The target is a PadR N-terminal domain-containing transcription regulator from Bacteroidota.

Target sequence: MYKKLNDMENNTTSNEYVRGTLKTIVLNLLAEHDRMYGYEITQEVKDRTGGAIALTFGALYPVLHKLEQEGLLITESVEVDGRLRKYYSLTSPGNEVARAKTNDLERFVEAIKLLLAPRSLATD

Starting binder: GPDEIAVVIRRAVDSVQEKGYLPHEIGEEFFDLYQLFMDTYREIQATGDEALKRRLRRKLIRLARAIIRVVRRAIRLARQ

This is the structural model for those sequences.
């Protein structure tokens, strides 16, 4: 019990950080691929981060839905094995937003790395 | 109601995924069903047409049952 509770709180990337970057992550992946379906997005994030970021379906669906409503994604539904699969692709505005947001996030990450680096006491 | 069903389904889906009960061979089916379920839920919320809402609510229940069957299958596979 105690270890599992700690694992839920400490072993995964914080929901706050994932929630704050998930839109950019999705747009970036879709900029690199012709189209993707939702399960594929979760697997690509898991594979590329070695499991450090694990997207739940509950977290991913609202982001995809909102991006579609905003006109940044288009969807295509295809019948696969007797069920409907929804594929996502970027629109032209979606590609522009993906590039801009990826660049902004990269700069933010570098700024955070500088802030979190051990501080030299010699300059105080 | 649909809001309560959506909350229950989301919690069940997140729980199965967090516990690692979702093997690759059924994960694609699981997401496809969850996406259809949530799309149906959103459509119920967006429409003012009561006849359409009734049809969509029946579809929502069928999808919820399908998701629960997949959850049960995933748990059985995880226990092998």
């Amino acid at each position: 019990m105690y270890k599992k509770l700690n694992d839920m709180e400490n072993n995964t990337t914080s929901n706050e950080y994932v929630r704050g970057t998930l839109k950019t992550i999705v747009l970036n992946l879709l900029a690199e691929h012709d189209r993707m379906y939702g399960y594929e997005i979760t697997q690509e994030v898991k594979d590329r981060t070695g499991g450090a970021i694990a997207l739940t379906f509950g977290a991913l669906y609202p982001v995809l839905h909102k991006l579609e409503q905003e006109g940044l994604l288009i969807t295509e539904s295809v019948e696969v094995d007797g069920r409907l699969r929804k594929y996502y692709s970027l629109t032209s505005p979606g590609n522009e937003v993906a590039r801009a947001k990826t660049n902004d996030l990269e700069r933010f990450v570098e700024a955070i790395k500088l802030l979190l680096a051990p501080r030299s006491l010699a300059t105080d | 109601g649909p809001d309560e069903i959506a909350v229950v389904i989301r919690r069940a889906v997140d729980s199965v995924q967090e516990k690692g009960y979702l093997p690759h061979e059924i994960g694609e089916e699981f997401f496809d069903l969850y996406q259809l379920f949530m799309d149906t839920y959103r459509e119920i919320q967006a429409t003012g047409d009561e006849a359409l809402k009734r049809r969509l609510r029946r579809k929502l229940i069928r999808l919820a049952r399908a998701i629960i069957r997949v959850v049960r299958r995933a748990i059985r596979l995880a226990r092998q």

All structures and binding changes here are computer predictions, not laboratory measurements.

## Mutant 1

The binder's Asp39 hydrogen-bonds to target Tyr61 and forms a salt bridge with Lys86. With threonine in its place, is the binder predicted to become less sticky?

Yes, far less sticky. Threonine only grazes both partners, probably because it lacks aspartate's charge and reach. The starting design remains the baseline.

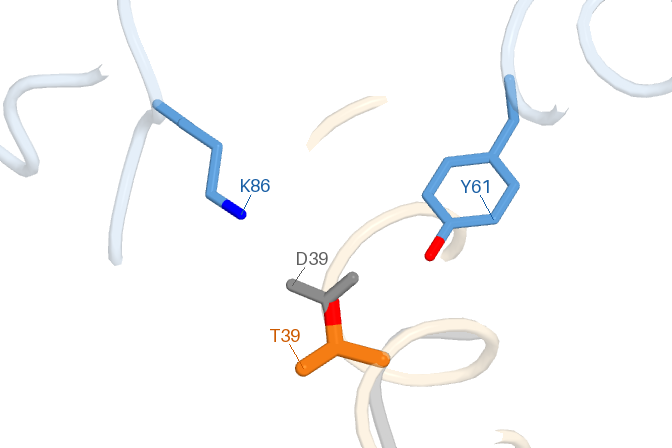
Threonine (orange) in place of Asp39 (gray, overlaid on the new pose), with target Tyr61 and Lys86 in blue. Here and below, any dashes link polar atoms that lie close in one sampled model; the text goes by what most predictions agree on, which may be fewer bonds.

## Mutant 2

Which way does isoleucine in place of the same Asp39 shift predicted affinity?

Steeply downward. Isoleucine rests against target Tyr61 but offers no hydrogen bond or salt bridge, suggesting that packing alone is insufficient here.

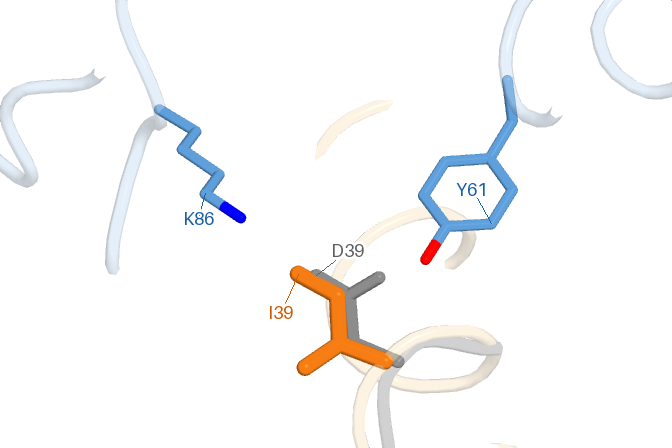
Isoleucine in place of Asp39, overlaid near target Tyr61 and Lys86.

## Mutant 3

The binder's Phe31 nestles against target Gly38, Tyr39, Phe57 and Leu60. Does tyrosine in its place bring stronger binding?

No, predicted binding roughly matches the baseline, so phenylalanine stays. Tyrosine keeps every contact except Leu60, and its hydroxyl appears to add nothing.

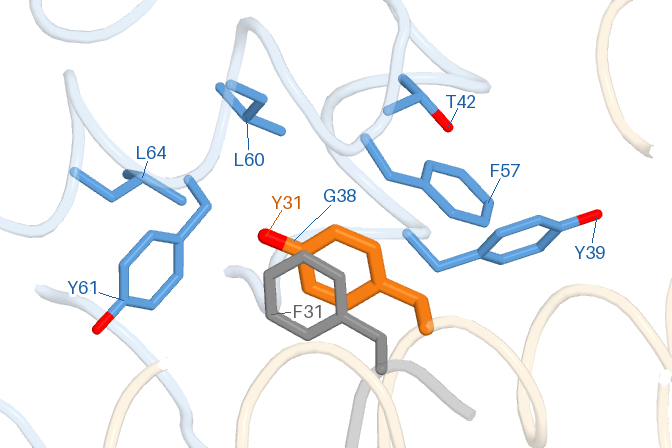
Tyrosine in place of Phe31, among target Gly38, Tyr39, Phe57 and Leu60.

## Mutant 4

Leu36, on the binder's second helix, touches target Leu84. What verdict would you give lysine in its place?

Very unfavourable: predicted binding plunges, and leucine stays. The binder cannot be placed reliably, so its new contacts are unknown, but a charge plausibly suits this hydrophobic spot poorly.

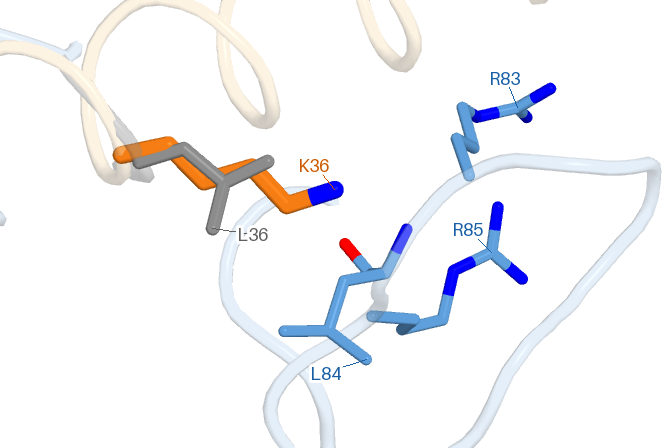
Lysine in place of Leu36, laid onto the earlier pose beside target Leu84.

## Mutant 5

Asp14, on the binder's first helix, hydrogen-bonds to the backbone of target Gly58. Might threonine in its place be expected to give poorer binding?

Yes, much poorer binding is expected, and aspartate stays. No trustworthy arrangement of the complex emerges. Threonine may fail to reach that backbone, and its branching may also strain the helix.

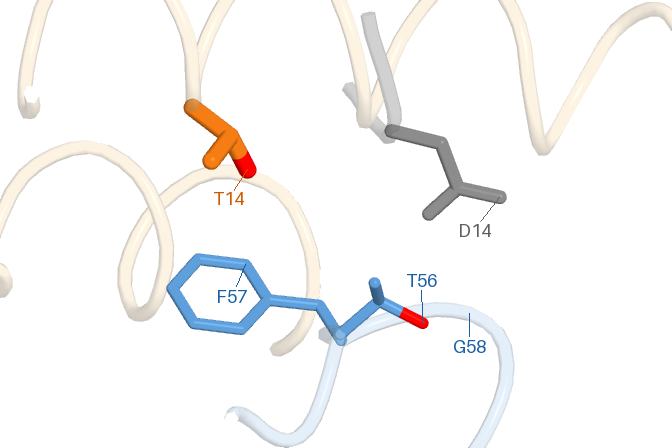
Threonine in place of Asp14, laid onto the earlier pose near target Thr56, Phe57 and Gly58.

## Mutant 6

The binder's Arg10 also hydrogen-bonds to the backbone of target Gly58. With threonine in its place, does the binder become less sticky?

No, it is predicted to be stickier, and this mutant becomes the baseline. Thr10 touches target Met8, binder Asp14 and Glu18 now meet target Thr56, and Asp14 gains a hydrogen bond to the backbone of target Phe57. Removing the long arginine may let the first helix settle more snugly.

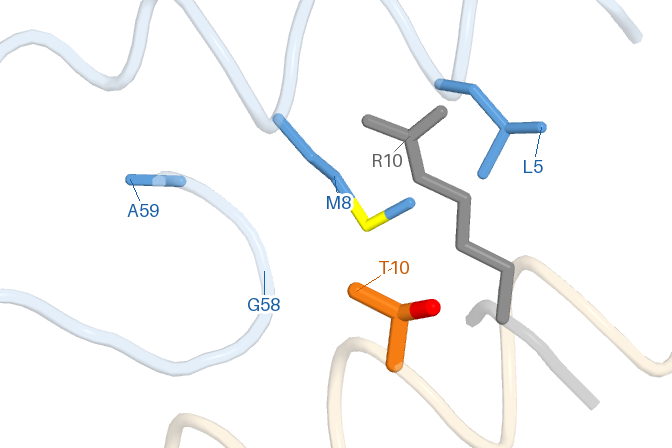
Threonine in place of Arg10, with target Met8 and Gly58.

## Mutant 7

Asp3, near the binder's N-terminus, touches target Met1. In which direction does leucine in its place shift affinity?

Neither: computed affinity is about unchanged, and aspartate stays. Leucine finds no lasting partner, so the original contact probably matters little.

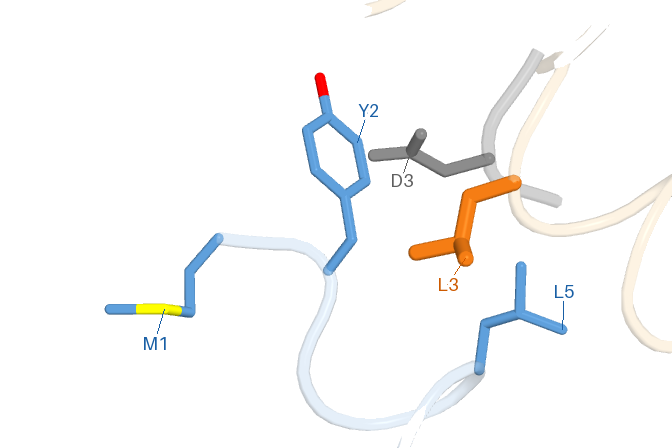
Leucine in place of Asp3, near target Met1, Tyr2 and Leu5.

## Mutant 8

The binder's Asp32 forms salt bridges with target Arg83 and Arg85. Does glycine in its place strengthen binding over the baseline?

No, predicted binding weakens, and aspartate stays. Both bridges vanish, as do two hydrogen bonds elsewhere, and glycine may loosen the helix. Binder Glu28 and Glu29 pair with the two arginines instead, perhaps cushioning the loss.

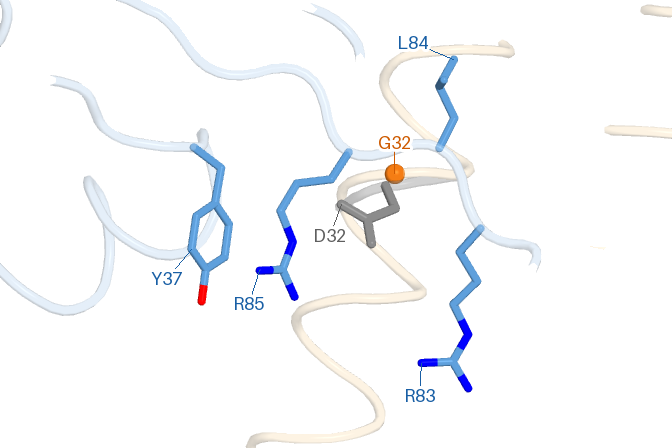
Glycine in place of Asp32, facing target Arg83 and Arg85.

## Mutant 9

In the current baseline, binder Asp39 still bonds with target Tyr61 and Lys86. What is your verdict on leucine in its place?

Strongly unfavourable: modelled binding falls, and aspartate stays. Leucine merely brushes Tyr61, and binder Gln35 and Met38 lose contacts with that ring's residue too. Three uncharged replacements have now fared badly, which points to a need for the carboxylate.

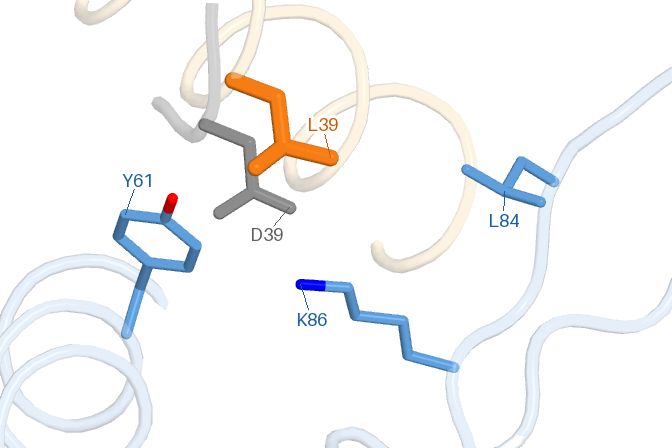
Leucine in place of Asp39, with target Tyr61, Leu84 and Lys86.

## Mutant 10

The binder's Gln35 lies against target Tyr61 and Lys86 and hydrogen-bonds to Tyr88. Might methionine in its place give poorer binding?

No, similar binding is expected, and the baseline stands. Methionine keeps only the Tyr61 contact. Shifts nearby, including a salt bridge from binder Glu28 to target Arg85, may offset the losses.

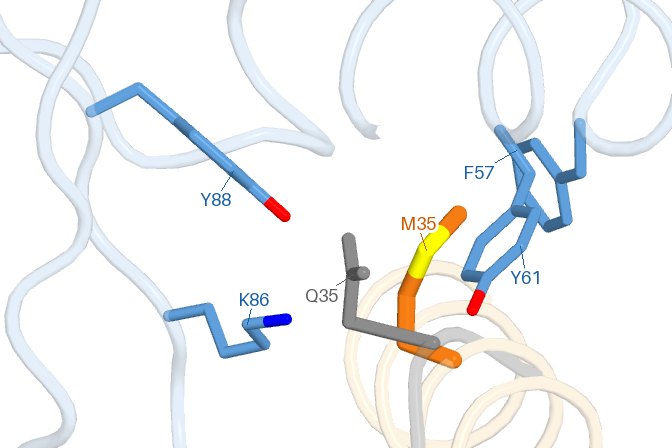
Methionine in place of Gln35, with target Tyr61, Lys86 and Tyr88.

## Mutant 11

The binder's Glu28 hydrogen-bonds to target Tyr37 and leans on Tyr39. With phenylalanine in its place, does the binder become less sticky?

Yes, far less sticky in the prediction, so glutamate stays. The ring touches target Tyr37, Glu40 and Arg85, with a backbone hydrogen bond to Tyr37, but the binder loses its contact with target Leu60 and backbone hydrogen bonds to Tyr61. A bulky ring among charged neighbours may nudge the second helix out of position.

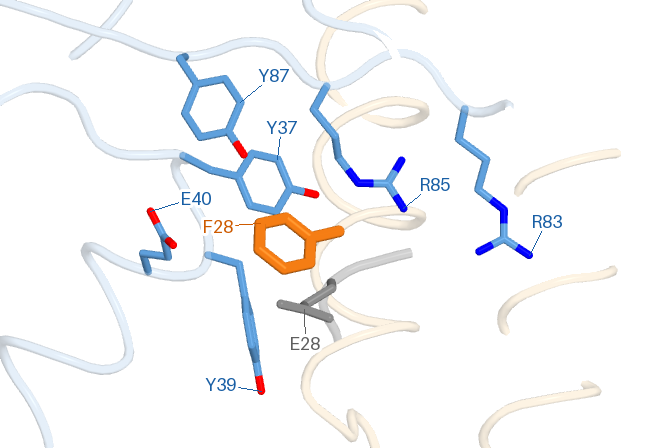
Phenylalanine in place of Glu28, among target Tyr37, Tyr39, Glu40 and Arg85.

## Mutant 12

The binder's Gln45 only skims target Tyr2. Which way does valine in its place move affinity?

Neither way: predicted affinity holds about level, and glutamine stays. Valine makes no consistent contact, as might be expected at the fringe of the interface.

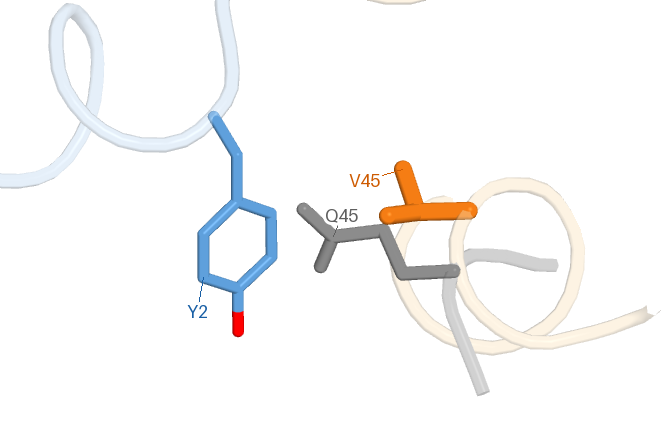
Valine in place of Gln45, near target Tyr2.

## Mutant 13

The binder's Val7 sits against target Met1, Leu5 and Met8. Does tryptophan in its place bring stronger binding?

No, modelled binding is comparable, and valine stays. Tryptophan keeps none of these contacts steadily, which suggests that the target's N-terminal stretch contributes little.

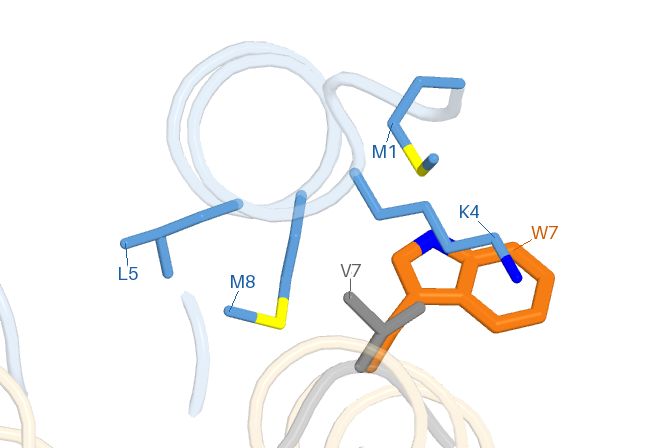
Tryptophan in place of Val7, near target Met1, Leu5 and Met8.

## Mutant 14

The binder's Phe31 still contacts target Gly38, Tyr39, Phe57 and Leu60. How would you judge tryptophan in its place?

Favourably: predicted binding goes up, and Trp31 joins Thr10 in the baseline. It keeps those partners and also reaches target Tyr37, Tyr61 and Leu64. The larger ring system seems to fill a mostly hydrophobic pocket more completely than phenylalanine or tyrosine does.

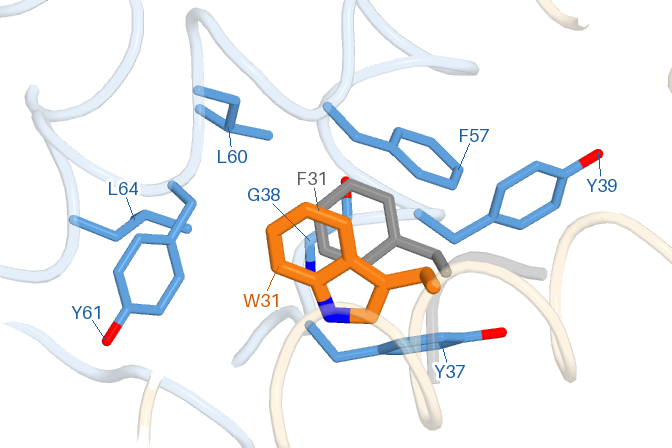
Tryptophan in place of Phe31, among target Tyr37, Tyr39, Phe57, Leu60, Tyr61 and Leu64.

## Mutant 15

Next door, binder Phe30 rests on target Phe57. Might leucine in its place be expected to give poorer binding?

No, better binding is expected, and Leu30 enters the baseline. Leucine touches the same residue, so the contacts do not explain the gain. A smaller side chain may simply fit more comfortably.

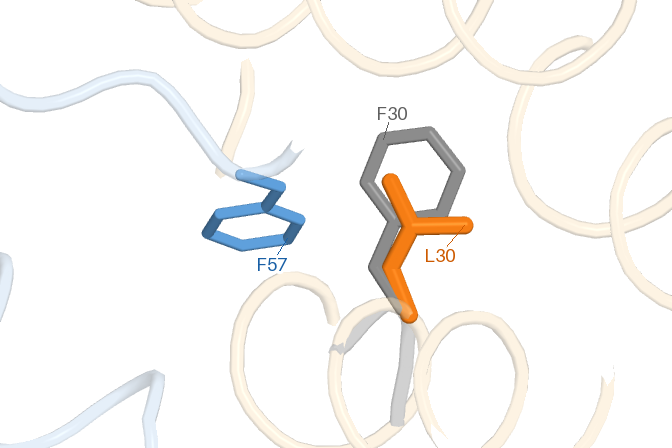
Leucine in place of Phe30, beside target Phe57.

## Mutant 16

Pro23, in the loop between the binder's first two helices, makes glancing contact with target Tyr39. With asparagine in its place, is the binder less sticky?

No, it is predicted to be about equally sticky, and proline stays. Asparagine is just as marginal a contact, and a hydrogen bond from binder His24 to target Tyr39 disappears at no evident cost.

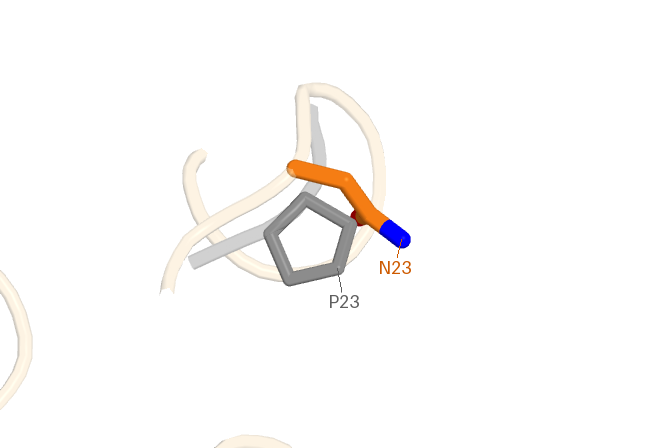
Asparagine in place of Pro23, with no target residue near enough to show.

## Mutant 17

The binder's Arg42 lies along target Tyr61 and His65. In which direction does tryptophan in its place shift affinity?

Neither: computed affinity is much the same, and arginine stays. Tryptophan meets the same partners, so either large side chain seems adequate.

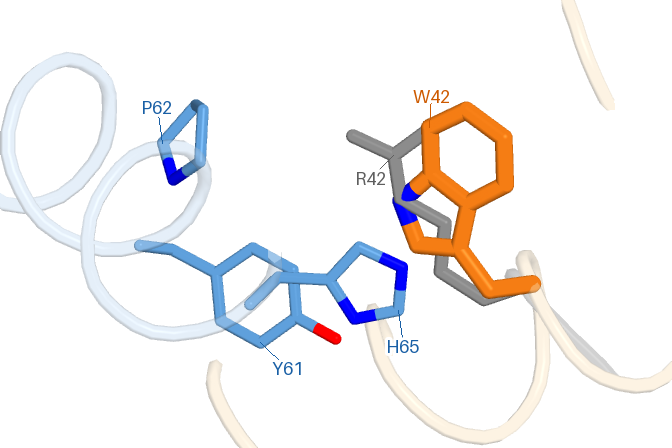
Tryptophan in place of Arg42, with target Tyr61, Pro62 and His65.

## What the predictions favour

The best design comes from mutant 15, with threonine in place of Arg10, leucine in place of Phe30 and tryptophan in place of Phe31. It is predicted to bind far better than the starting design, through a confidently modelled interface.

Final binder: GPDEIAVVITRAVDSVQEKGYLPHEIGEELWDLYQLFMDTYREIQATGDEALKRRLRRKLIRLARAIIRVVRRAIRLARQ

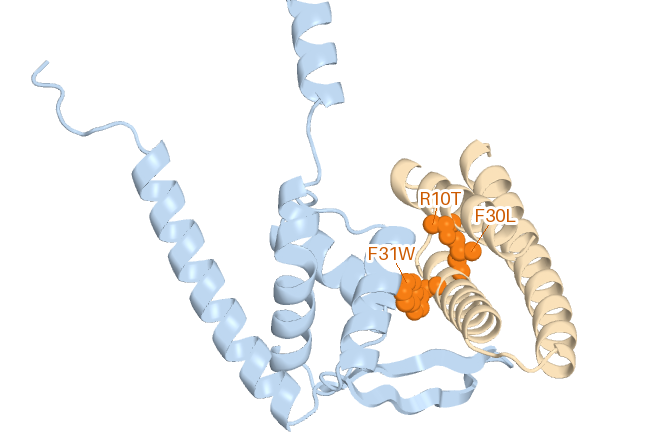
The final complex, with the target pale blue, the binder pale orange and the substituted side chains as orange spheres.

The predictions favour a hydrophobic centre on the binder: tryptophan at 31 in the pocket lined by target Tyr39, Phe57, Leu60 and Leu64, leucine at 30 against target Phe57, and leucine at 36 against target Leu84.

Around that centre, they favour acidic side chains. Binder Asp39 engages target Tyr61 and Lys86, binder Asp32 pairs with target Arg83 and Arg85, and binder Glu28 bonds to target Tyr37. On the first helix, Asp14 holds the target's backbone at Phe57 and Gly58, and the small threonine is preferred to arginine at 10.

They argue against trading those acids for uncharged residues, or putting lysine at 36. Binder positions 3, 7, 23, 35, 42 and 45 tolerate the single substitution tried at each, with no predicted gain.